Substitutions in a nanobody designed against sex-regulated protein janus-A

Target, janus-A from Tenebrionidae (possibly a single domain): MSVIPQVADADIDPNGVFKYILIKLTCPNSDGKIEEKNIVRGYASCPYHSDINDKVTEELQNLKSAKTIRDWRTKVLGGGRINHDSEAKNIKVYGYSQGYGKADHEITVEILKKKYCDYNITWSDEGY

Starting nanobody (VHH): EVQLVESGGGVVQPGGSLRLSCAASGFTFSTNNMYWYRQAAGIERELIASILDDGKTDYVDSVKGRFTISRDNSENTMYLQMNSLRAEDTGLYYCASVIYYSTPRTSRAEFYWGQGTLVTVSS

Structure prediction before any mutation:
Amino acid sequence: MSVIPQVADADIDPNGVFKYILIKLTCPNSDGKIEEKNIVRGYASCPYHSDINDKVTEELQNLKSAKTIRDWRTKVLGGGRINHDSEAKNIKVYGYSQGYGKADHEITVEILKKKYCDYNITWSDEGY
Amino acid sequence: EVQLVESGGGVVQPGGSLRLSCAASGFTFSTNNMYWYRQAAGIERELIASILDDGKTDYVDSVKGRFTISRDNSENTMYLQMNSLRAEDTGLYYCASVIYYSTPRTSRAEFYWGQGTLVTVSS
């Protein structure tokens, strides 16, 4: 039974400059197979990259309590910042996390393009 | 090398009890989630119980209230207490864990399985 599609690929605030993390989500399934995907999370309400991970953990625990998923493991692959301008339909992904390191922003952009298909989405390895 | 060795299977009448054990080696037991799967003839393996590294447990509905999973981290051993056994519980019972391998750039996960221990519930 597949459980991975029930976790959103991307959930980010609609406007502002905020921290984000790139996470590898791994869910062992009831057939004895491993399902994996990368997910993007970023929120202005999270002053540290670790706060974003805490919020993601709560999201996954709520899904477990609702019996949407049974179990999971996350690995933070790195972090950065997102500048999201929903009026201009622009997203810029850049920077790094002091604690988690720099995410591969190209992976993040590919995930975001699926949700924000009418946007101009760019990335840079520079910045904080 | 990761090894998982099940024991405690056998033949029992309906309503009876069995206790399965899984001895683990080759990885850090206390930091890994552990699972019991079962496989009836002609059917794919199904998860029946899990126990996380912090001791939290979960069960499929068909065994909830009858089976209890537990672990002893000092002995690197997981257990499955099976009560009120039914004919439908007949099958091969597997101990499993998922081991995560990390590098700075990525991670991998792999299932490891024991050989299985046979449980037969018959009158």
């Amino acid at each position: 039974m597949s459980v991975i599609p029930q976790v959103a690929d991307a959930d980010i605030d609609p406007n502002g400059v905020f921290k984000y993390i790139l996470i590898k989500l791994t869910c062992p399934n009831s057939d004895g197979k491993i399902e994996e995907k990368n997910i993007v999370r970023g929120y202005a309400s999270c002053p540290y990259h670790s706060d974003i991970n805490d919020k993601v953990t709560e999201e996954l625990q709520n899904l477990k309590s609702a019996k949407t998923i049974r179990d999971w493991r996350t690995k933070v692959l790195g972090g950065g910042r997102i500048n999201h301008d929903s009026e201009a339909k622009n997203i810029k992904v850049y920077g790094y996390s002091q604690g988690y390191g720099k995410a591969d922003h190209e992976i993040t952009v590919e995930i975001l393009k699926k949700k924000y298909c009418d946007y101009n989405i760019t990335w840079s390895d520079e910045g904080y | 090398e990761v090894q998982l060795v099940e024991s405690g299977g056998g033949v029992v009448q309906p309503g009876g009890s069995l206790r399965l054990s899984c001895a683990a080696s080759g990885f850090t037991f206390s930091t890994n989630n552990m699972y019991w799967y079962r496989q009836a003839a002609g059917i794919e393996r199904e998860l029946i119980a899990s126990i996380l590294d912090d001791g939290k447990t979960d069960y499929v509905d068909s065994v909830k209230g009858r089976f209890t999973i537990s672990r002893d981290n000092s002995e690197n051993t997981m257990y499955l207490q099976m009560n009120s056994l039914r004919a439908e519980d007949t099958g091969l019972y597997y101990c499993a864990s998922v081991i995560y391998y990390s590098t700075p750039r990525t991670s991998r996960a792999e299932f490891y399985w024991g050989q299985g221990t046979l449980v037969t519930v018959s009158s």

The modelled site took in two stretches of the target, K24 to I34 and K64 to K75. It consisted mostly of strands and loops, with K64 in a helix, and was rich in lysine and arginine. Residues are numbered sequentially along each chain, not by an antibody scheme. All structures and binding effects were computed rather than measured. Each trial made one substitution in the working design, meaning the best variant up to that point. At first this was the starting nanobody, which could not be placed on the target with confidence.

Trial 1. L52H replaced a CDR2 leucine whose contacts were unknown, given the uncertain starting pose. Carrying L52H, the predicted complex appeared less stable than that of the working design, and leucine was kept. The variant had no reliable pose either, so no contact could explain the result.

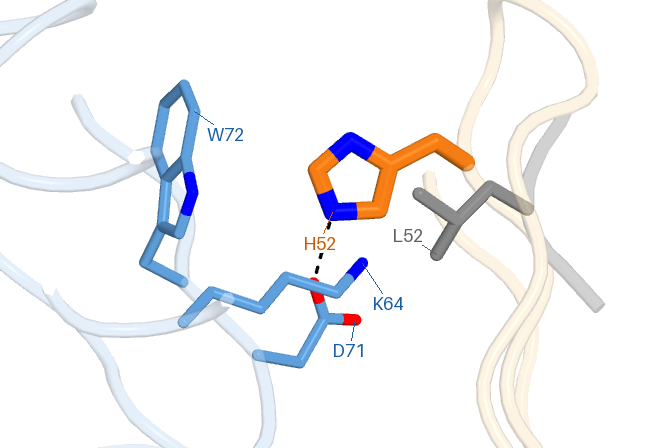
L52H with target K64, D71 and W72, showing the old side chain in gray, the new one in orange and target residues in blue. Dashes in these pictures mark polar contacts in a single prediction; some don't hold up in repeat predictions, and the text doesn't count them.

Trial 2. K56D reversed the charge of a CDR2 lysine, which likewise had no assignable contacts. Computationally, the binder carrying K56D bound far more favorably than the working design and took its place. The nanobody now had a defined pose, in which D56 formed a salt bridge with target K64. A lysine was probably repelled by this basic part of the target, whereas a carboxylate could pair with it.

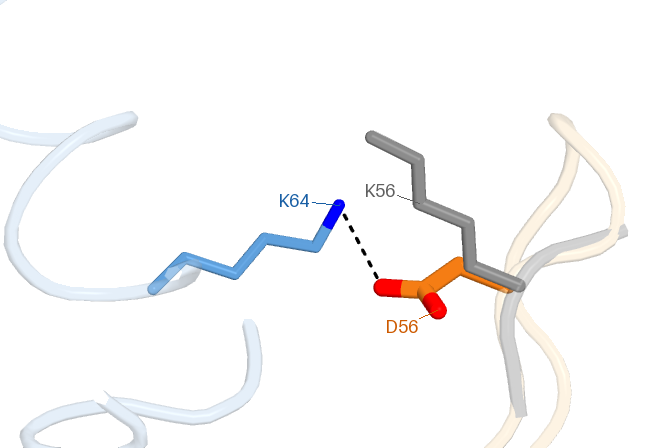
K56D with target K64, the old binder laid onto the new pose.

Trial 3. A109L enlarged a CDR3 alanine that rested against target I34. The modelled complex suggested that A109L loosened binding relative to the working design, and it was not adopted. The leucine reached target T26, C27 and R73 as well as I34. The wider contact brought no benefit, perhaps because making room for the larger side chain strained the surrounding fit.

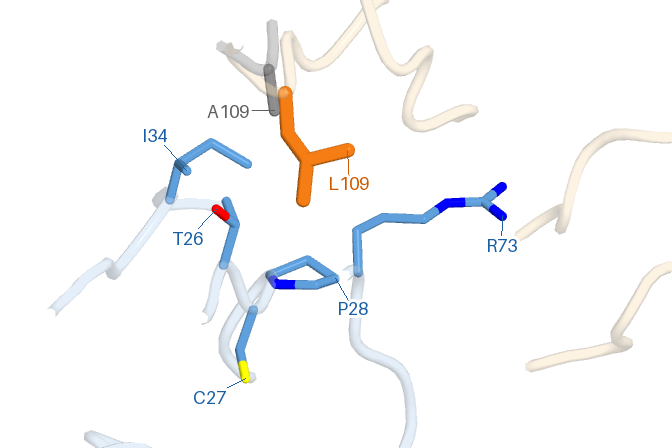
A109L with target T26, C27, P28, I34 and R73.

Trial 4. A109I put isoleucine in place of the same alanine beside target I34. According to the model, A109I likely diminished binding by a large margin, so alanine stayed. The variant could no longer be positioned reliably. Isoleucine branches next to the backbone, and bulk at that point may have been even harder to accommodate than that of leucine.

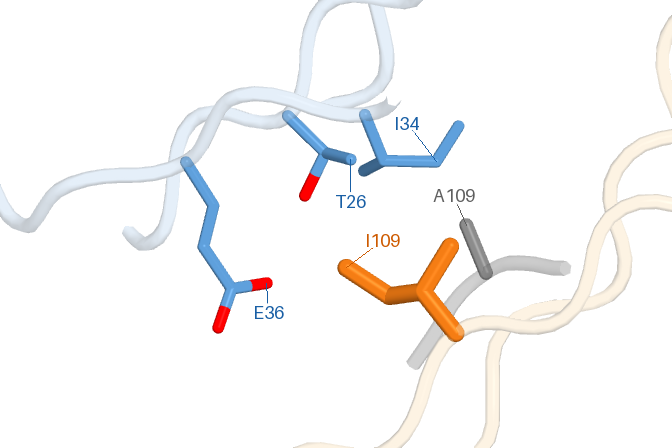
A109I with target T26, I34 and E36.

Trial 5. F111Q replaced a CDR3 phenylalanine that lay against target P28, G32, K33 and I34. Once F111Q was made, the predicted interaction was severely undermined, and the substitution was discarded. No dependable pose remained. The ring had probably covered nonpolar surface on the target's proline, isoleucine and neighboring residues, which a flexible, polar glutamine would do poorly.

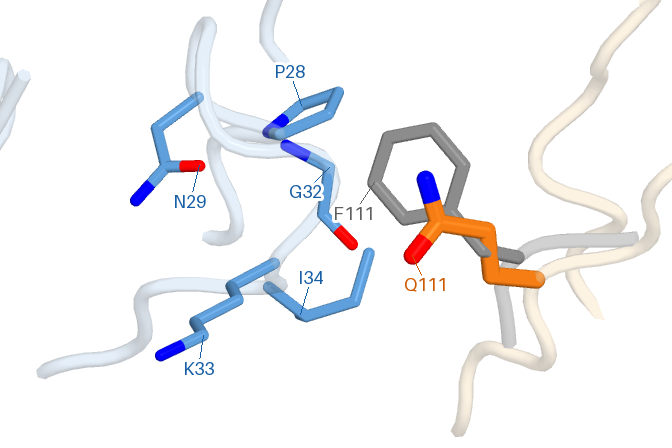
F111Q with target P28, N29, G32, K33 and I34, the variant laid onto the earlier design's pose.

Trial 6. D54W exchanged a CDR2 aspartate, which only grazed target K64, for tryptophan. With D54W, the modelled complex appeared far less stable than that of the working design, and aspartate was retained. The pose became uncertain. The slight original contact did not explain so large an effect, although removing a negative charge near a basic surface and adding a bulky ring could each have contributed.

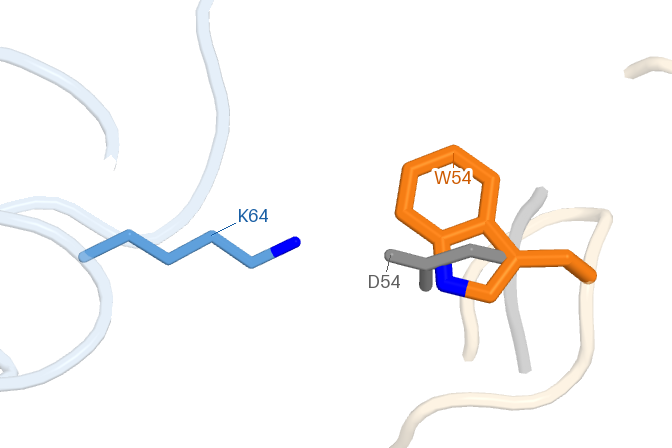
D54W with target K64.

Trial 7. D56A removed the CDR2 carboxylate that formed a salt bridge with target K64. In the computation, the D56A binder bound unfavorably compared with the working design, which kept D56. The alanine made no consistent contact with the target. Since aspartate outranked both lysine and alanine, its advantage probably came from an attraction of its own as well as from the absence of a positive charge.

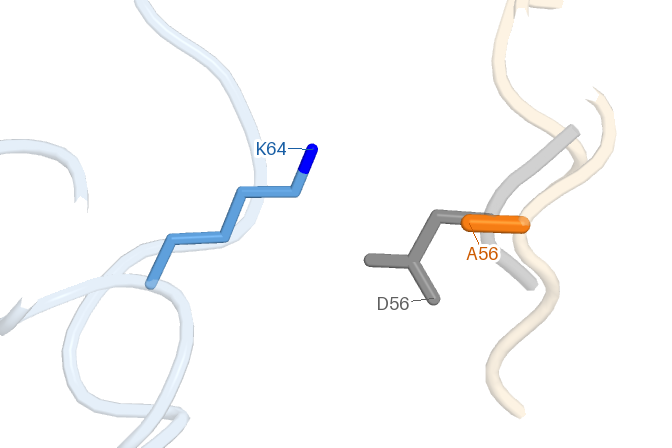
D56A with target K64.

Trial 8. S107L replaced a CDR3 serine that was linked to target K24 by a backbone hydrogen bond. The modelled complex suggested that S107L tightened binding, and the variant became the working design. The leucine kept the backbone bond and settled against target R73, T74 and K75, while binder S102 gained a hydrogen bond to K75. Arginine and lysine carry their charges on long hydrocarbon stems, which probably gave leucine a surface that serine was too small and polar to use.

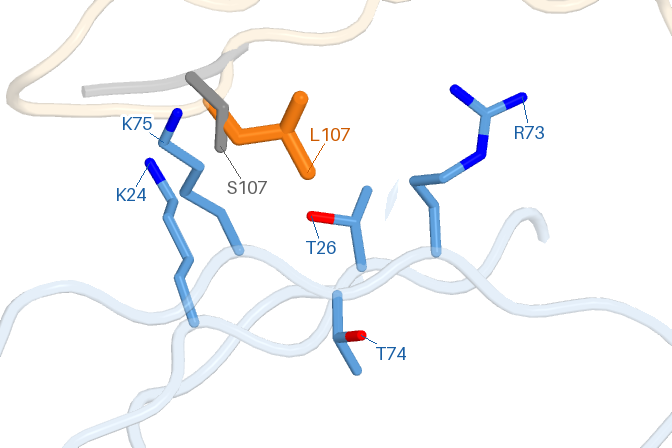
S107L with target K24, T26, R73, T74 and K75.

Trial 9. Y100W enlarged a CDR3 aromatic residue that contacted target T26 and R73. By the model's account, Y100W likely enhanced binding, and it was carried forward. The tryptophan kept both contacts, extended to target P28, D71 and W72, and formed a hydrogen bond with D71. Elsewhere, target R70 gained a hydrogen bond with binder S50, packing with L52 and a salt bridge with D56, but lost its contact with L47. Hydrogen bonds from binder Y35 to target D71 and from binder Y37 to the backbone of target N29 also disappeared. The broader indole ring probably spanned the two stretches of the site better, although the rearrangement around R70 may have supplied part of the gain.

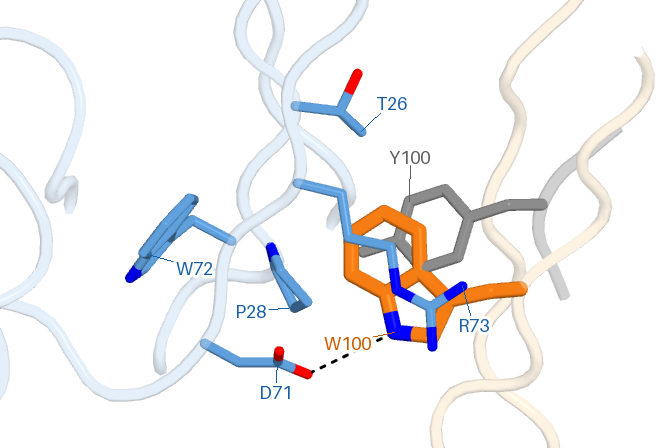
Y100W with target T26, P28, D71, W72 and R73.

Trial 10. R105K conserved the charge of a CDR3 arginine that lightly brushed target K75. Once R105K was made, the computed interaction remained about as in the working design, which was left unchanged. The lysine had no persistent target contact. The bond from binder S102 to target K75 showed up as a gain again, suggesting that it came and went between models. The arginine side chain apparently contributed little.

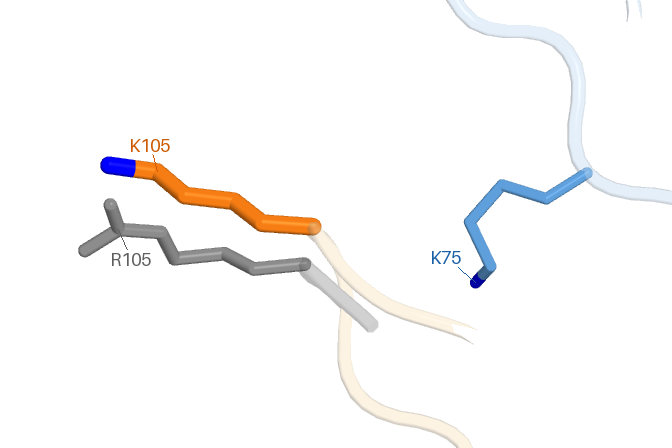
R105K with target K75.

Trial 11. P104E placed an acid at a CDR3 proline in marginal contact with target K75. Carrying P104E, the predicted complex appeared about as stable as that of the working design, so proline was kept. The glutamate also merely skimmed K75, and binder W100 lost its hydrogen bond to target D71. No salt bridge formed, which may explain why an opposite charge near the lysine offered no advantage.

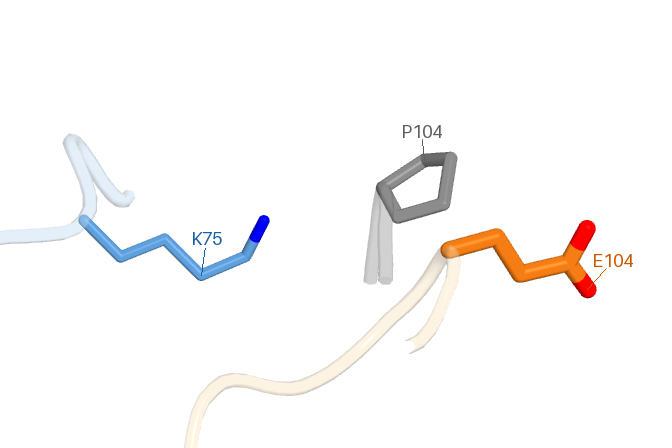
P104E with target K75.

Trial 12. R105D reversed the charge of the CDR3 arginine at the fringe of target K75. Computationally, the binder carrying R105D bound comparably to the working design and did not replace it. The aspartate remained in only slight contact with K75, while binder S50, L52 and D56 lost their interactions with target R70. The contacts did not explain why those losses had no evident cost. With arginine, lysine and aspartate all ranking alike, position 105 was probably peripheral.

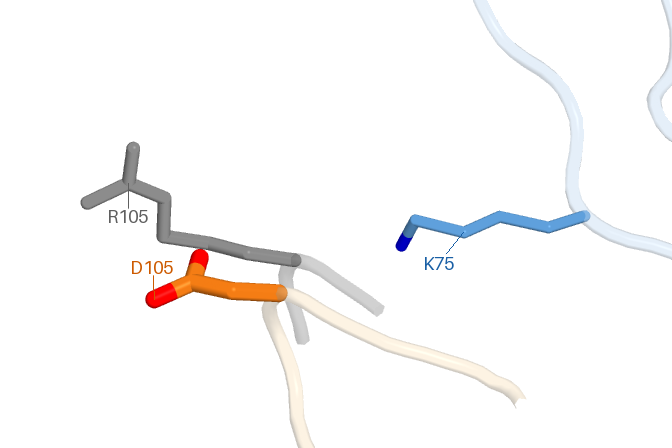
R105D with target K75.

Trial 13. N33V replaced a CDR1 asparagine that was hydrogen-bonded to target D71. The modelled complex suggested that N33V made little difference to binding, and asparagine stayed. The valine leaned against D71 instead. Either this packing offset the lost bond, or the bond was worth little, as is common when water can serve as an alternative partner.

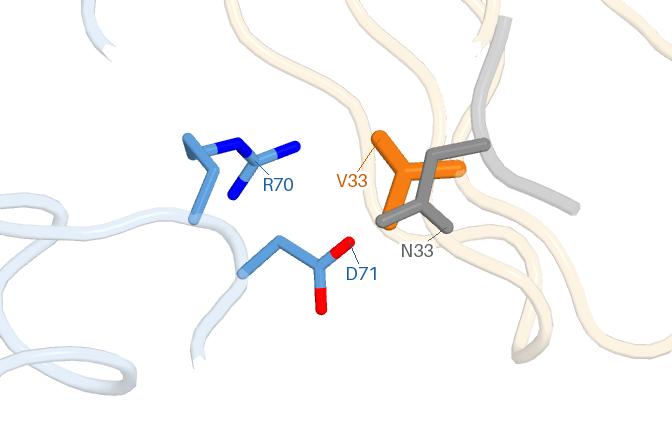
N33V with target R70 and D71.

Trial 14. Y35H put a smaller ring in place of a CDR1 tyrosine that only just reached target D71. The model indicated that Y35H likely diminished binding, and it was set aside. The histidine made a glancing contact with target R70. Binder L52 lost its packing with R70, D56 its salt bridge to R70, and W100 its hydrogen bond to D71. Tyrosine may have supported its neighbors, but the same contacts were lost separately in trials 11 and 12 without penalty, so they were at best a partial explanation.

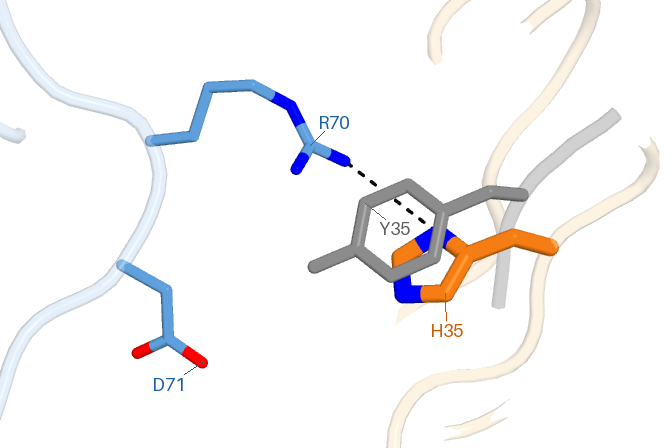
Y35H with target R70 and D71.

Trial 15. A109S added a hydroxyl to the CDR3 alanine that sat against target I34. Once A109S was made, the predicted interaction was greatly undermined, and the working design stood. The serine scarcely met target T26 and I34. Binder Y37 lost its hydrogen bonds to the backbone of target S30 and G32 and its packing with S30, bonding instead to the backbone of N29. Binder Y35 gained a hydrogen bond to target D71, and binder L47 a backbone bond with target S30. A polar hydroxyl probably suited the nonpolar I34 poorly, shifting the neighboring target loop against the framework.

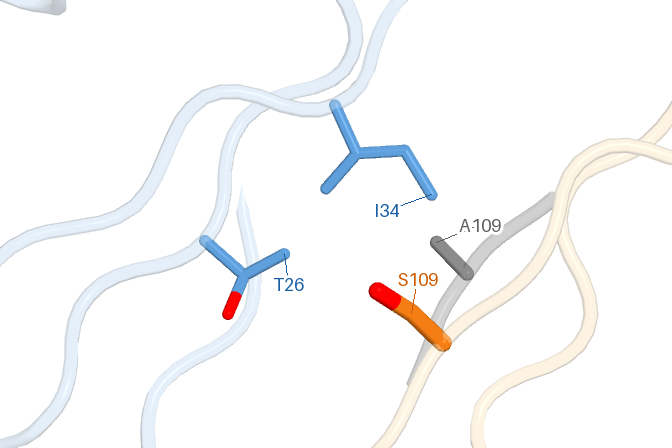
A109S with target T26 and I34.

Trial 16. A109W introduced a large aromatic side chain at the same alanine facing target I34. With A109W, the modelled complex appeared far less stable than that of the working design, and alanine was retained. The variant could not be placed with confidence. Taken with leucine, isoleucine and serine, this suggested a tight space that accepted neither extra bulk nor polarity.

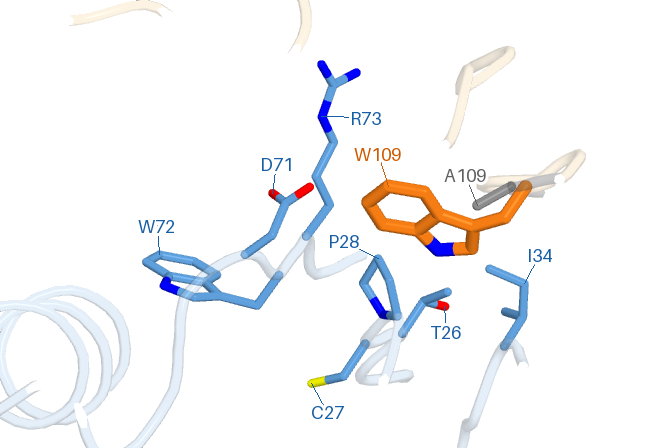
A109W with target T26, C27, P28, I34, D71, W72 and R73, the variant laid onto the earlier design's pose.

The best design overall carried K56D, Y100W and S107L. It was predicted to bind far better than the start, with moderate confidence in its modelled interface.

Final nanobody: EVQLVESGGGVVQPGGSLRLSCAASGFTFSTNNMYWYRQAAGIERELIASILDDGDTDYVDSVKGRFTISRDNSENTMYLQMNSLRAEDTGLYYCASVIWYSTPRTLRAEFYWGQGTLVTVSS

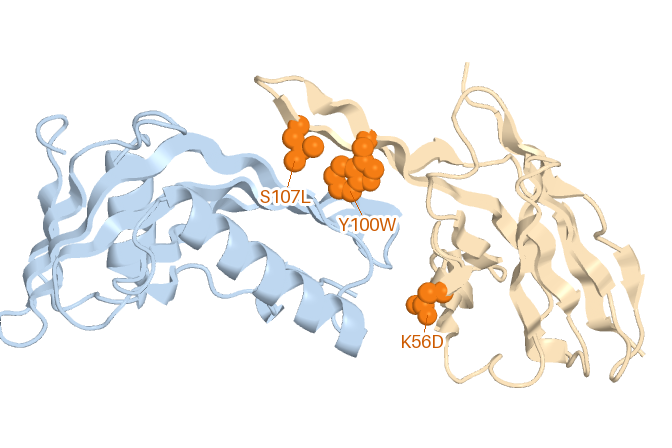
The whole final complex, with the target in pale blue, the binder in pale orange and the side chains changed by K56D, Y100W and S107L as orange spheres.

Against this target, the predictions favored an acidic CDR2 together with closely fitted nonpolar side chains in CDR3. Binder position 56 did best with aspartate, which paired with target K64 at first and with K67 and R70 in the final complex. In CDR3, the preferred residues were tryptophan at 100, spanning target T26, P28 and D71 to R73; leucine at 107, along R73 to K75; a small, nonpolar alanine at 109, against I34; and phenylalanine at 111, over P28 and G32 to I34. Framework residues Y37, L47 and W113 met the target loop at S30 and G32 but were not varied.

The predictions disfavored lysine or alanine at binder position 56, added bulk or a hydroxyl at 109, and a polar replacement for the ring at 111. They also favored keeping binder Y35, L52 and D54, although each was compared with only one alternative. The substitutions at 33, 104 and 105 made little difference, so even on this basic surface an added acid was predicted to help only where it formed a salt bridge.